A lone tyrosine stands out among the small and aliphatic side chains of a loop-built site on the DUF1540 domain-containing protein from Aeromicrobium, the target here. Every structure and verdict on binding below is predicted, and none is measured.

The target, possibly one domain of the protein: MTVIDLPDVHTCSVEGCSYNSDTACHAGAITVSGSQAACGTFIDIGASGGLSKMVAKVGACHRTDCQHNDNLECGASSIAVGPGTDAADCLTYEPV

The starting 92-residue minibinder: LSEDQKYLIEAIDNHLIFYKAIMKKFKKKSKVFKMAKFAFKPMKQLRKEVLSGKMESILKKLEKKYKGGNHVLALPTISEMNTRVNDAIKNQ

Predicted structure:
Amino acid sequence: MTVIDLPDVHTCSVEGCSYNSDTACHAGAITVSGSQAACGTFIDIGASGGLSKMVAKVGACHRTDCQHNDNLECGASSIAVGPGTDAADCLTYEPV
Amino acid sequence: LSEDQKYLIEAIDNHLIFYKAIMKKFKKKSKVFKMAKFAFKPMKQLRKEVLSGKMESILKKLEKKYKGGNHVLALPTISEMNTRVNDAIKNQ
């Protein structure tokens, strides 16, 4: 598996995140972890972070109870991030 | 550079720029500044390793370091550093 084959964050509706621009995540990489599969990369400093033309990928997911999880990688084609129990949750999370 | 290396370099550079912006915005004594500074150096080192051009070697190092499943790519390390900075912001 290569980095290019990792799933994209297709959309992120957490517009308060400093990496968010026009519902796209520009962090380059996120980690999903914690309760309800939160985006651990979420950050809000009241300003946009660095700029990138790339869409973020799911670099790791610690939710081994998700049916998409394959050895701490996400096997979904893409994910959506949005508000949930946490400020930013993986909305594609499907517990087994 | 391979496509994987190009992607990883851009992801790392995006985080490095952001950590510099944090360090300009917050006081040097604050937890947020200290955590961003703490994350900056390992992220720069990771950038050098990606530039060495040995992605399989990087993956094998990550597998050994993160025994118990964090063994895919340099991306978990990037995200872990950002998580620590975010926690510092939440707790100030």

Each mutant is built on, and compared with, the best design so far, called the baseline. Edited residues always belong to the binder, and the residues they touch belong to the target.

## Mutant 1

What comes of Asp4Gln and Phe18Tyr, both in helix 1? The starting binder has no reliable placement on the target, so neither old residue has known contacts.

The mutant ranks worse and is dropped. It has no reliable placement either, leaving the result unexplained.

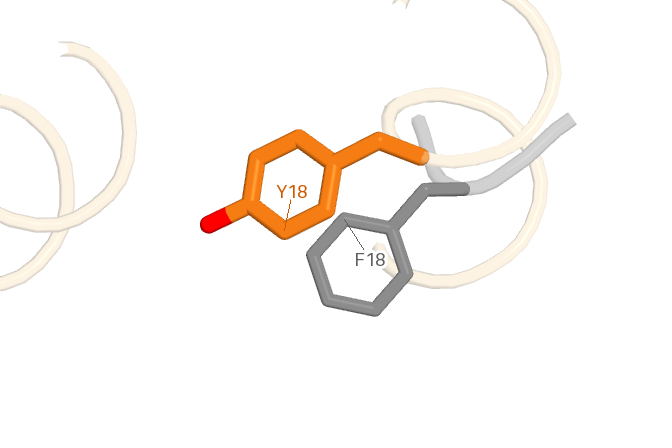
Phe18Tyr, with the old binder overlaid on the new pose and no target residue near enough to draw; close-ups show old side chains gray, new ones orange and target residues blue. Dashes in these pictures mark polar contacts in a single prediction; the text goes by what most predictions agree on, which may be fewer bonds.

## Mutant 2

Ile22Trp enlarges a helix 1 side chain, and Gly69Ser restricts a loop. With no established contacts at either position, how does the pair fare?

It ranks worse. The docking remains uncertain, so neither edit can be singled out.

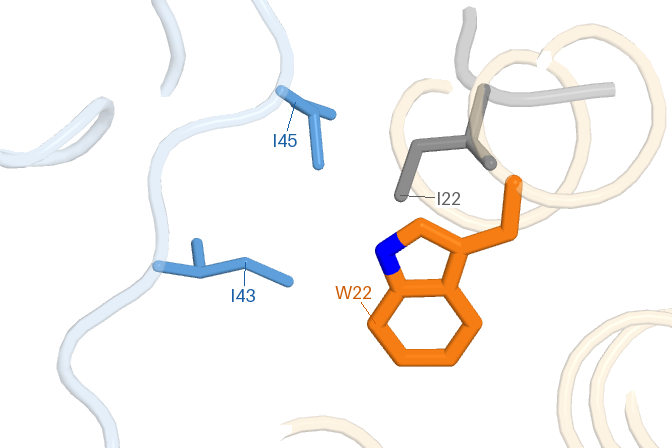
Ile22Trp near the target's Ile43 and Ile45.

## Mutant 3

How does the binder respond to Tyr7Leu in helix 1 with Leu75His and Asn86Lys in helix 4, all without known partners?

This combination also ranks worse, and offers no trustworthy interface from which to read a cause.

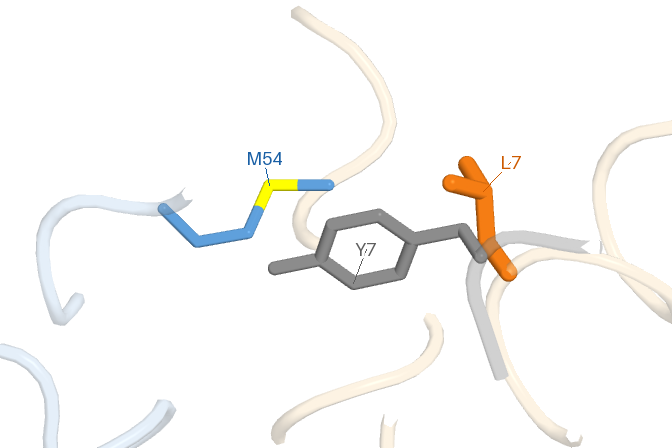
Tyr7Leu near the target's Met54, with the old binder overlaid on the new pose.

## Mutant 4

Asp4Glu and His15Asn alter helix 1, while Val72Ala trims helix 4. None of the old residues has a defined contact. Does the ranking move?

It is essentially unchanged. The binder still finds no settled position, and the start remains the baseline.

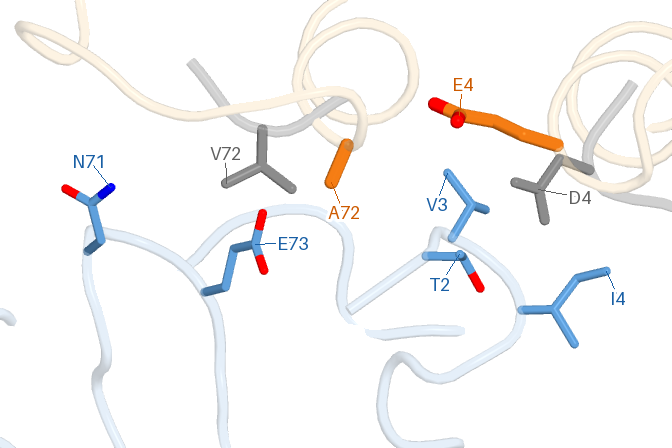
Asp4Glu and Val72Ala with the target's Thr2, Val3, Ile4, Asn71 and Glu73.

## Mutant 5

What if Phe18Tyr is paired with Glu3Lys, a charge reversal in helix 1, again without known contacts?

The result ranks worse and lacks a dependable pose. Both mutants carrying Tyr18 fall behind, which casts suspicion on the added hydroxyl without isolating it.

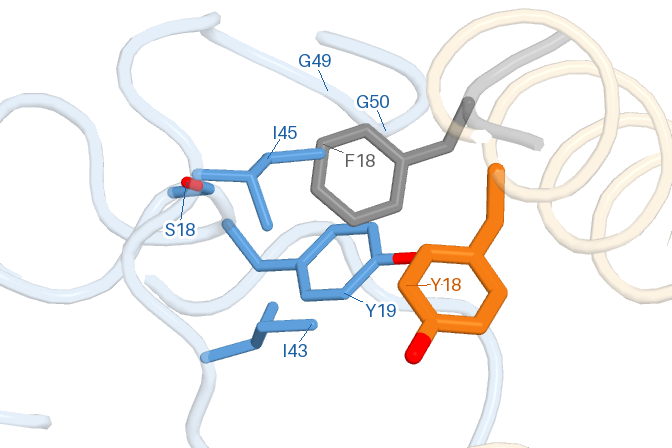
Phe18Tyr among the target's Ser18, Tyr19, Ile43 and Ile45.

## Mutant 6

Tyr7Trp in helix 1 and Thr83Leu in helix 4 add hydrophobic bulk where no partners are established. What follows?

The mutant ranks worse. Its placement is too uncertain to say why.

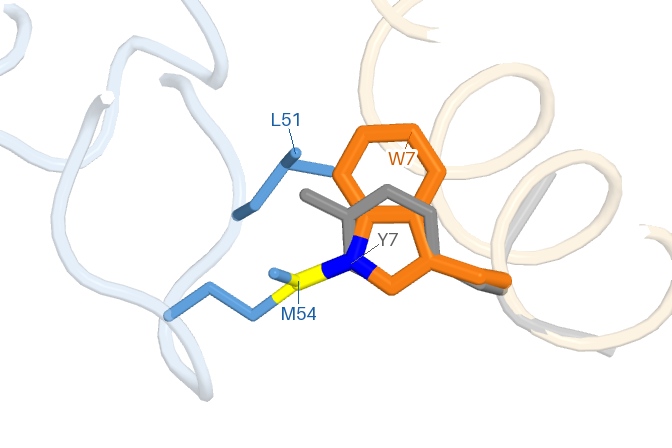
Tyr7Trp near the target's Leu51 and Met54, with the old binder overlaid on the new pose.

## Mutant 7

Asn14Ser shortens a helix 1 side chain, and Pro76Ile replaces a proline in helix 4. Neither old residue has a known contact. Where does this pair land?

It ranks far better and becomes the baseline, now with a defined pose. Ser14 rests against the target's Gly50 and Leu51, and Ile76 covers Gly59. A small serine may allow a close approach, while isoleucine may steady the helix and fill the space over a glycine. The credit cannot be divided.

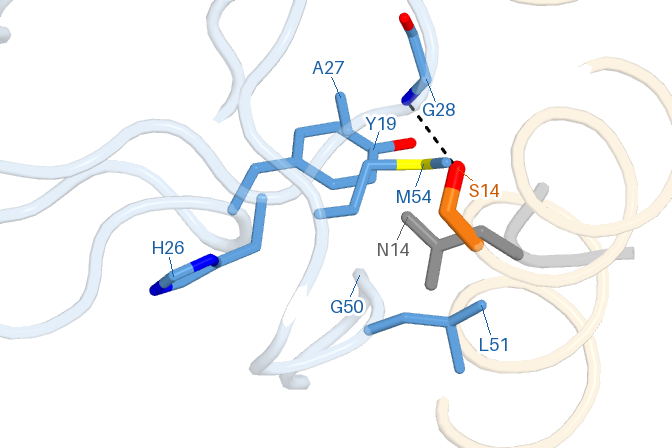
Asn14Ser among the target's Ala27, Gly28, Gly50 and Leu51.

## Mutant 8

The binder's Lys65, in helix 3, leans on the target's Leu72, and Glu80, in helix 4, hydrogen-bonds to His62. What do Lys65Ala and Glu80Met do?

They rank far worse, and the pose is no longer dependable. Alanine lacks lysine's reach and methionine lacks the carboxylate, so either loss could be responsible.

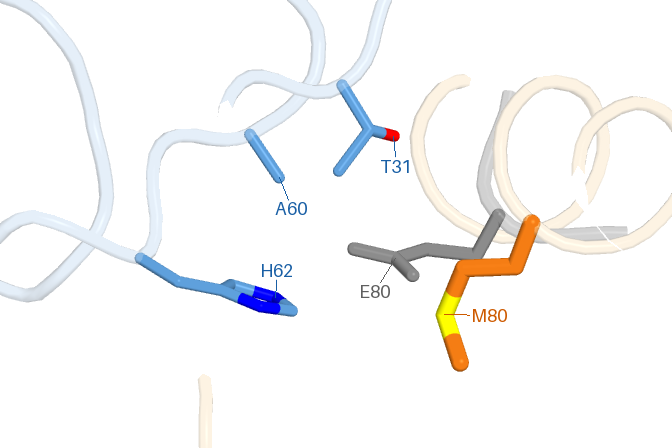
Glu80Met near the target's Thr31, Ala60 and His62.

## Mutant 9

The binder's Ser14 touches Gly50 and Leu51, while Ser79, in helix 4, hydrogen-bonds to Thr31 and the target backbone from Ala29 to Thr31. How do Ser14Asn and Ser79Gly compare?

The mutant ranks worse. Asn14 finds hydrogen bonds to Ser52 and the His26 backbone, but Gly79 only grazes Ala29 and Thr31. Losing the hydroxyl at 79 plausibly outweighs the new bonds, though the asparagine may also cost something.

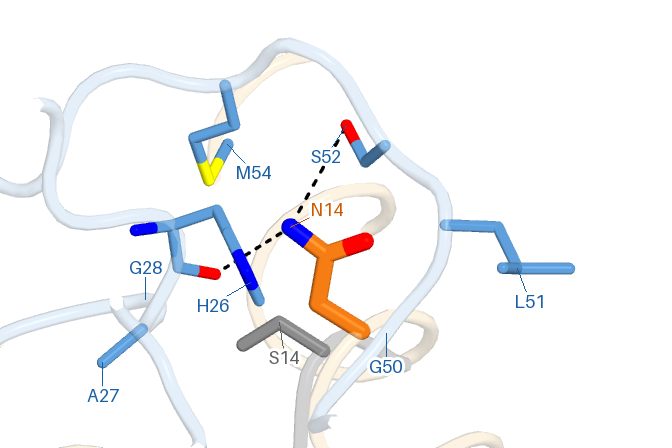
Ser14Asn among the target's His26, Gly50, Leu51 and Ser52.

## Mutant 10

What happens with Phe26Tyr, at a loop residue lying against the target's Ile45, and Ile76Val, at the residue covering Gly59?

The pair ranks far worse. Tyr26 keeps no lasting contact, Val76 hardly reaches Gly59, and the binder's Lys67, Gly68 and Val72 lose contacts too. Both edits seem to loosen nonpolar packing, one by adding polarity and the other by shortening a side chain.

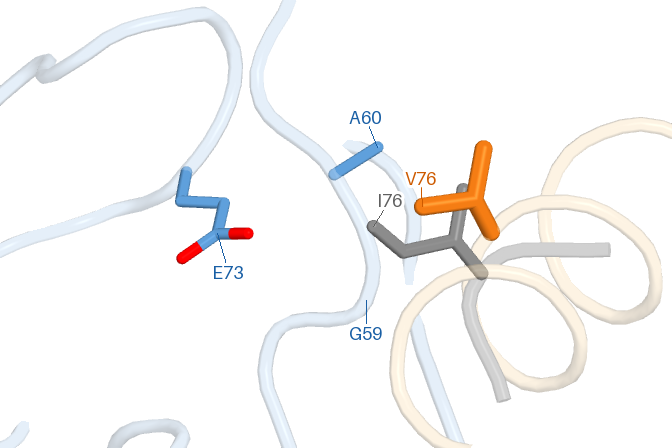
Ile76Val near the target's Gly59, Ala60 and Glu73.

## Mutant 11

The binder's Glu3 brushes Met1 and Thr2, Lys25 at the end of helix 1 bonds to the Gly46 backbone, and Leu75 nestles against Ile4, Ala29 and Lys57. What is the effect of Glu3Ser, Lys25Arg and Leu75Ile?

Together they rank worse. Ser3 has no stable partner, Arg25 loses the backbone bond, and Ile75 contacts Ile4 and Leu6. The binder's Ser79 and Thr83 also lose contacts, suggesting that isoleucine's different branching shifts helix 4.

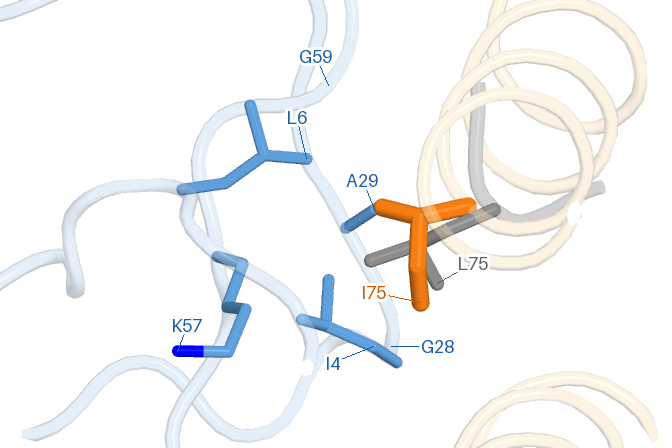
Leu75Ile among the target's Ile4, Leu6, Ala29 and Lys57.

## Mutant 12

In helix 1, Leu8 touches the target's Ile4 and Ile22 skims Ala47; Ser79 bonds along Ala29 to Thr31. How does Ser79Gly fare alongside Leu8Ile and Ile22Met?

This mutant ranks worse. Ile8 keeps Ile4 and Met22 reaches Ile45, but Gly79 retains only a backbone bond to Thr31. Gly79 recurs from mutant 9, making the missing hydroxyl the likeliest cause.

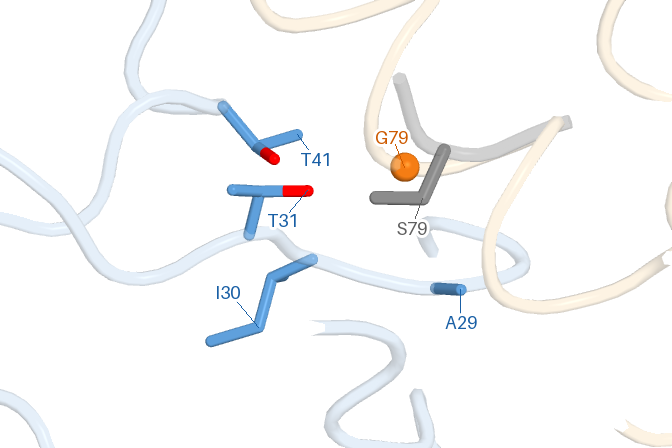
Ser79Gly beside the target's Ala29, Ile30, Thr31 and Thr41.

## Mutant 13

In helix 4, Leu75 sits against the target's Ile4, Ala29 and Lys57, and Ile89 against Ile43. What do Leu75Lys and Ile89Met bring?

The mutant ranks far worse and loses its reliable docking. A positive charge in a largely nonpolar spot beside the target's Lys57 is a likely cause, although Met89 may contribute.

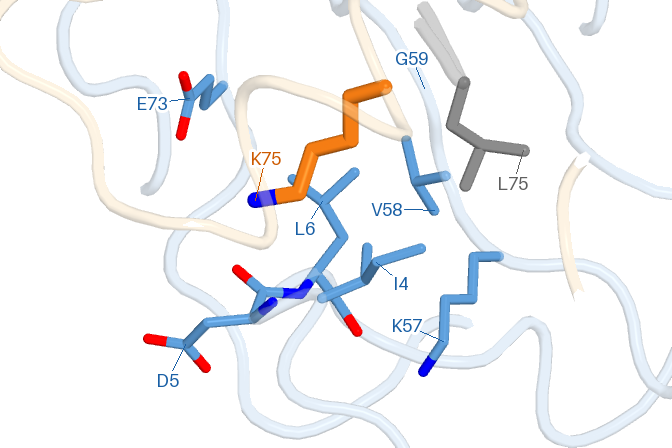
Leu75Lys, superimposed near the target's Ile4, Leu6 and Lys57.

## Mutant 14

Also in helix 4, Asn82 hydrogen-bonds to the target's Tyr19, while Thr83 touches Thr31 and Gly40 and bonds to Thr41. How do Asn82Ser and Thr83Glu turn out?

They rank better and are carried forward. Ser82 only lightly touches Tyr19 and Thr41, and Glu83 stays against Thr31 and Gly40. The local contacts do not explain the gain. Farther away, the binder's Glu10 forms a salt bridge with the target's Lys53, so a small shift in pose may help.

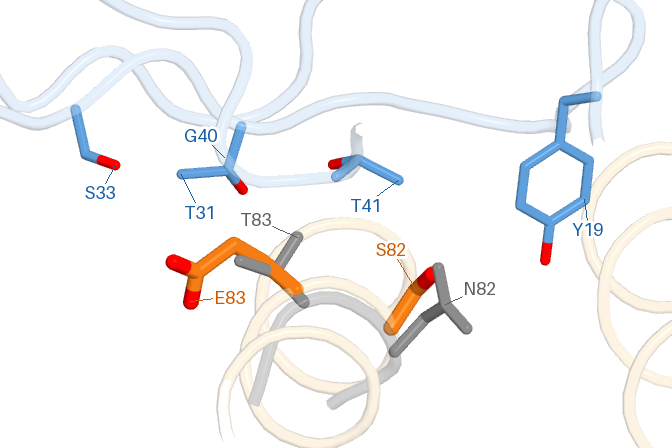
Asn82Ser and Thr83Glu among the target's Tyr19, Thr31, Ser33, Gly40 and Thr41.

## Mutant 15

The binder's Ser79 now bonds to Thr31 and the Ala60 backbone, and Glu80 to Thr31 and His62. What results from Ser79Thr with Glu80Leu?

The design ranks far worse. Thr79 lies against Ala29, Ile30 and Thr31 without hydrogen bonding, and Leu80 scarcely meets Thr31. Read with mutant 8, this suggests that nonpolar side chains suit position 80 poorly, though threonine's extra methyl may also interfere.

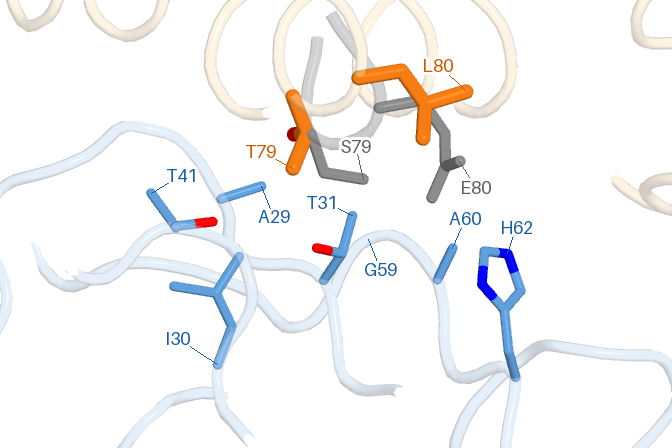
Ser79Thr and Glu80Leu near the target's Ala29, Thr31, Ala60 and His62.

## Mutant 16

The binder's Leu8 touches Ile4, its own Tyr19 in helix 1 has no regular partner, and the backbone of loop residue Gly68 bonds to Glu73. How do Leu8Ile, Tyr19Phe and Gly68Lys perform?

The trio ranks worse. Ile8 and Phe19 make no persistent contact. Lys68 forms a salt bridge with the target's Glu73, but the binder's Lys67 loses its hold on Asp70 and Glu73. Replacing glycine may reshape the loop at a net cost.

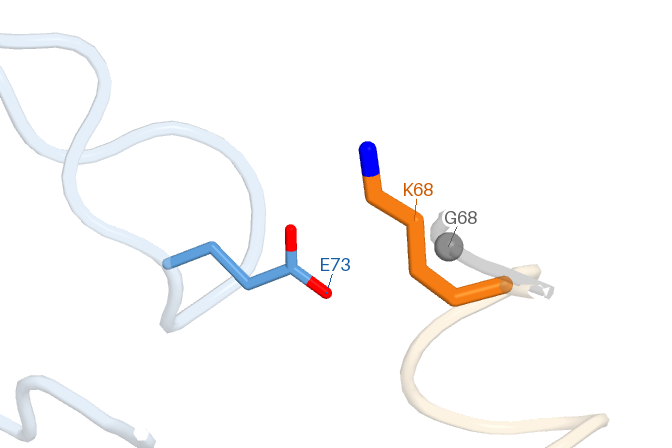
Gly68Lys beside the target's Glu73.

## Mutant 17

Gln5 in helix 1 and Val85 in helix 4 have no consistent contacts, while Ala21 in helix 1 just reaches the target's Ala47 and Ser48. What do Gln5Glu, Ala21Lys and Val85Ile change?

The mutant ranks better and becomes the baseline. Glu5 remains unengaged, Lys21 bonds to the Ser48 backbone, and Ile85 meets Ile43. The binder's Tyr7 also settles against Gly28 and Leu51. The longer side chains at 21 and 85 probably close gaps, though neither is tested alone.

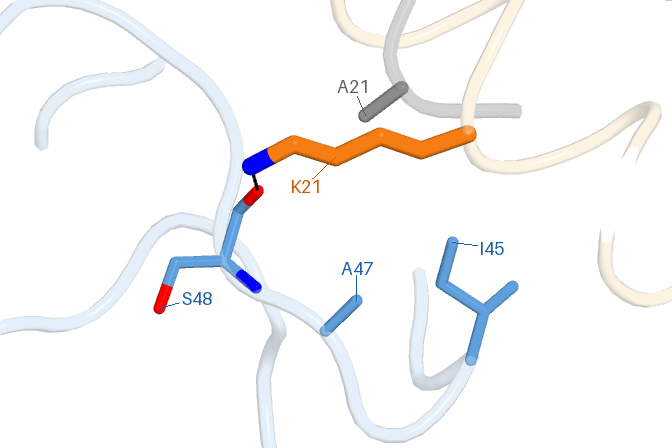
Ala21Lys near the target's Ile45, Ala47 and Ser48.

## What the predictions favor

Mutant 17 is the best design overall, ranking far better than the start with a confidently predicted interface. It carries Gln5Glu, Asn14Ser, Ala21Lys, Pro76Ile, Asn82Ser, Thr83Glu and Val85Ile.

Its sequence: LSEDEKYLIEAIDSHLIFYKKIMKKFKKKSKVFKMAKFAFKPMKQLRKEVLSGKMESILKKLEKKYKGGNHVLALITISEMSERINDAIKNQ

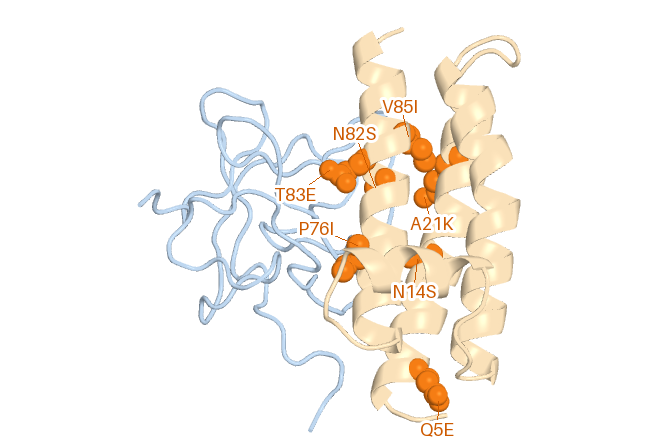
The final complex, with the target pale blue, the binder pale orange and side chains differing from the start as orange spheres.

Helices 1 and 4 carry most of the modelled interface. The predictions favor nonpolar cover for the target's Ile43 and Ile45, supplied by the binder's Phe18, Ile22, Phe26 and Ile85. They also favor leucine at 75 against Ile4 and Ala29, and isoleucine at 76 over Gly59. Small Ser14 fits against Gly50, while the binder's Tyr7 lies on Leu51 and Met54.

The target's loops also offer hydrogen-bond partners. The binder's His15 and Ser82 bond to the target's Tyr19, Ser79 to Thr31, Glu83 to Ser33 and Tyr66 to His62, while Tyr7, Lys21 and Asn86 reach the target's backbone. Glu80 appears worth keeping, although it is not among the final contacts.

The predictions argue against glycine or threonine at 79, nonpolar residues at 80, lysine at 75 or 68, valine at 76, and tyrosine at 18 or 26. Each was tested alongside other edits, so these cautions are inferences.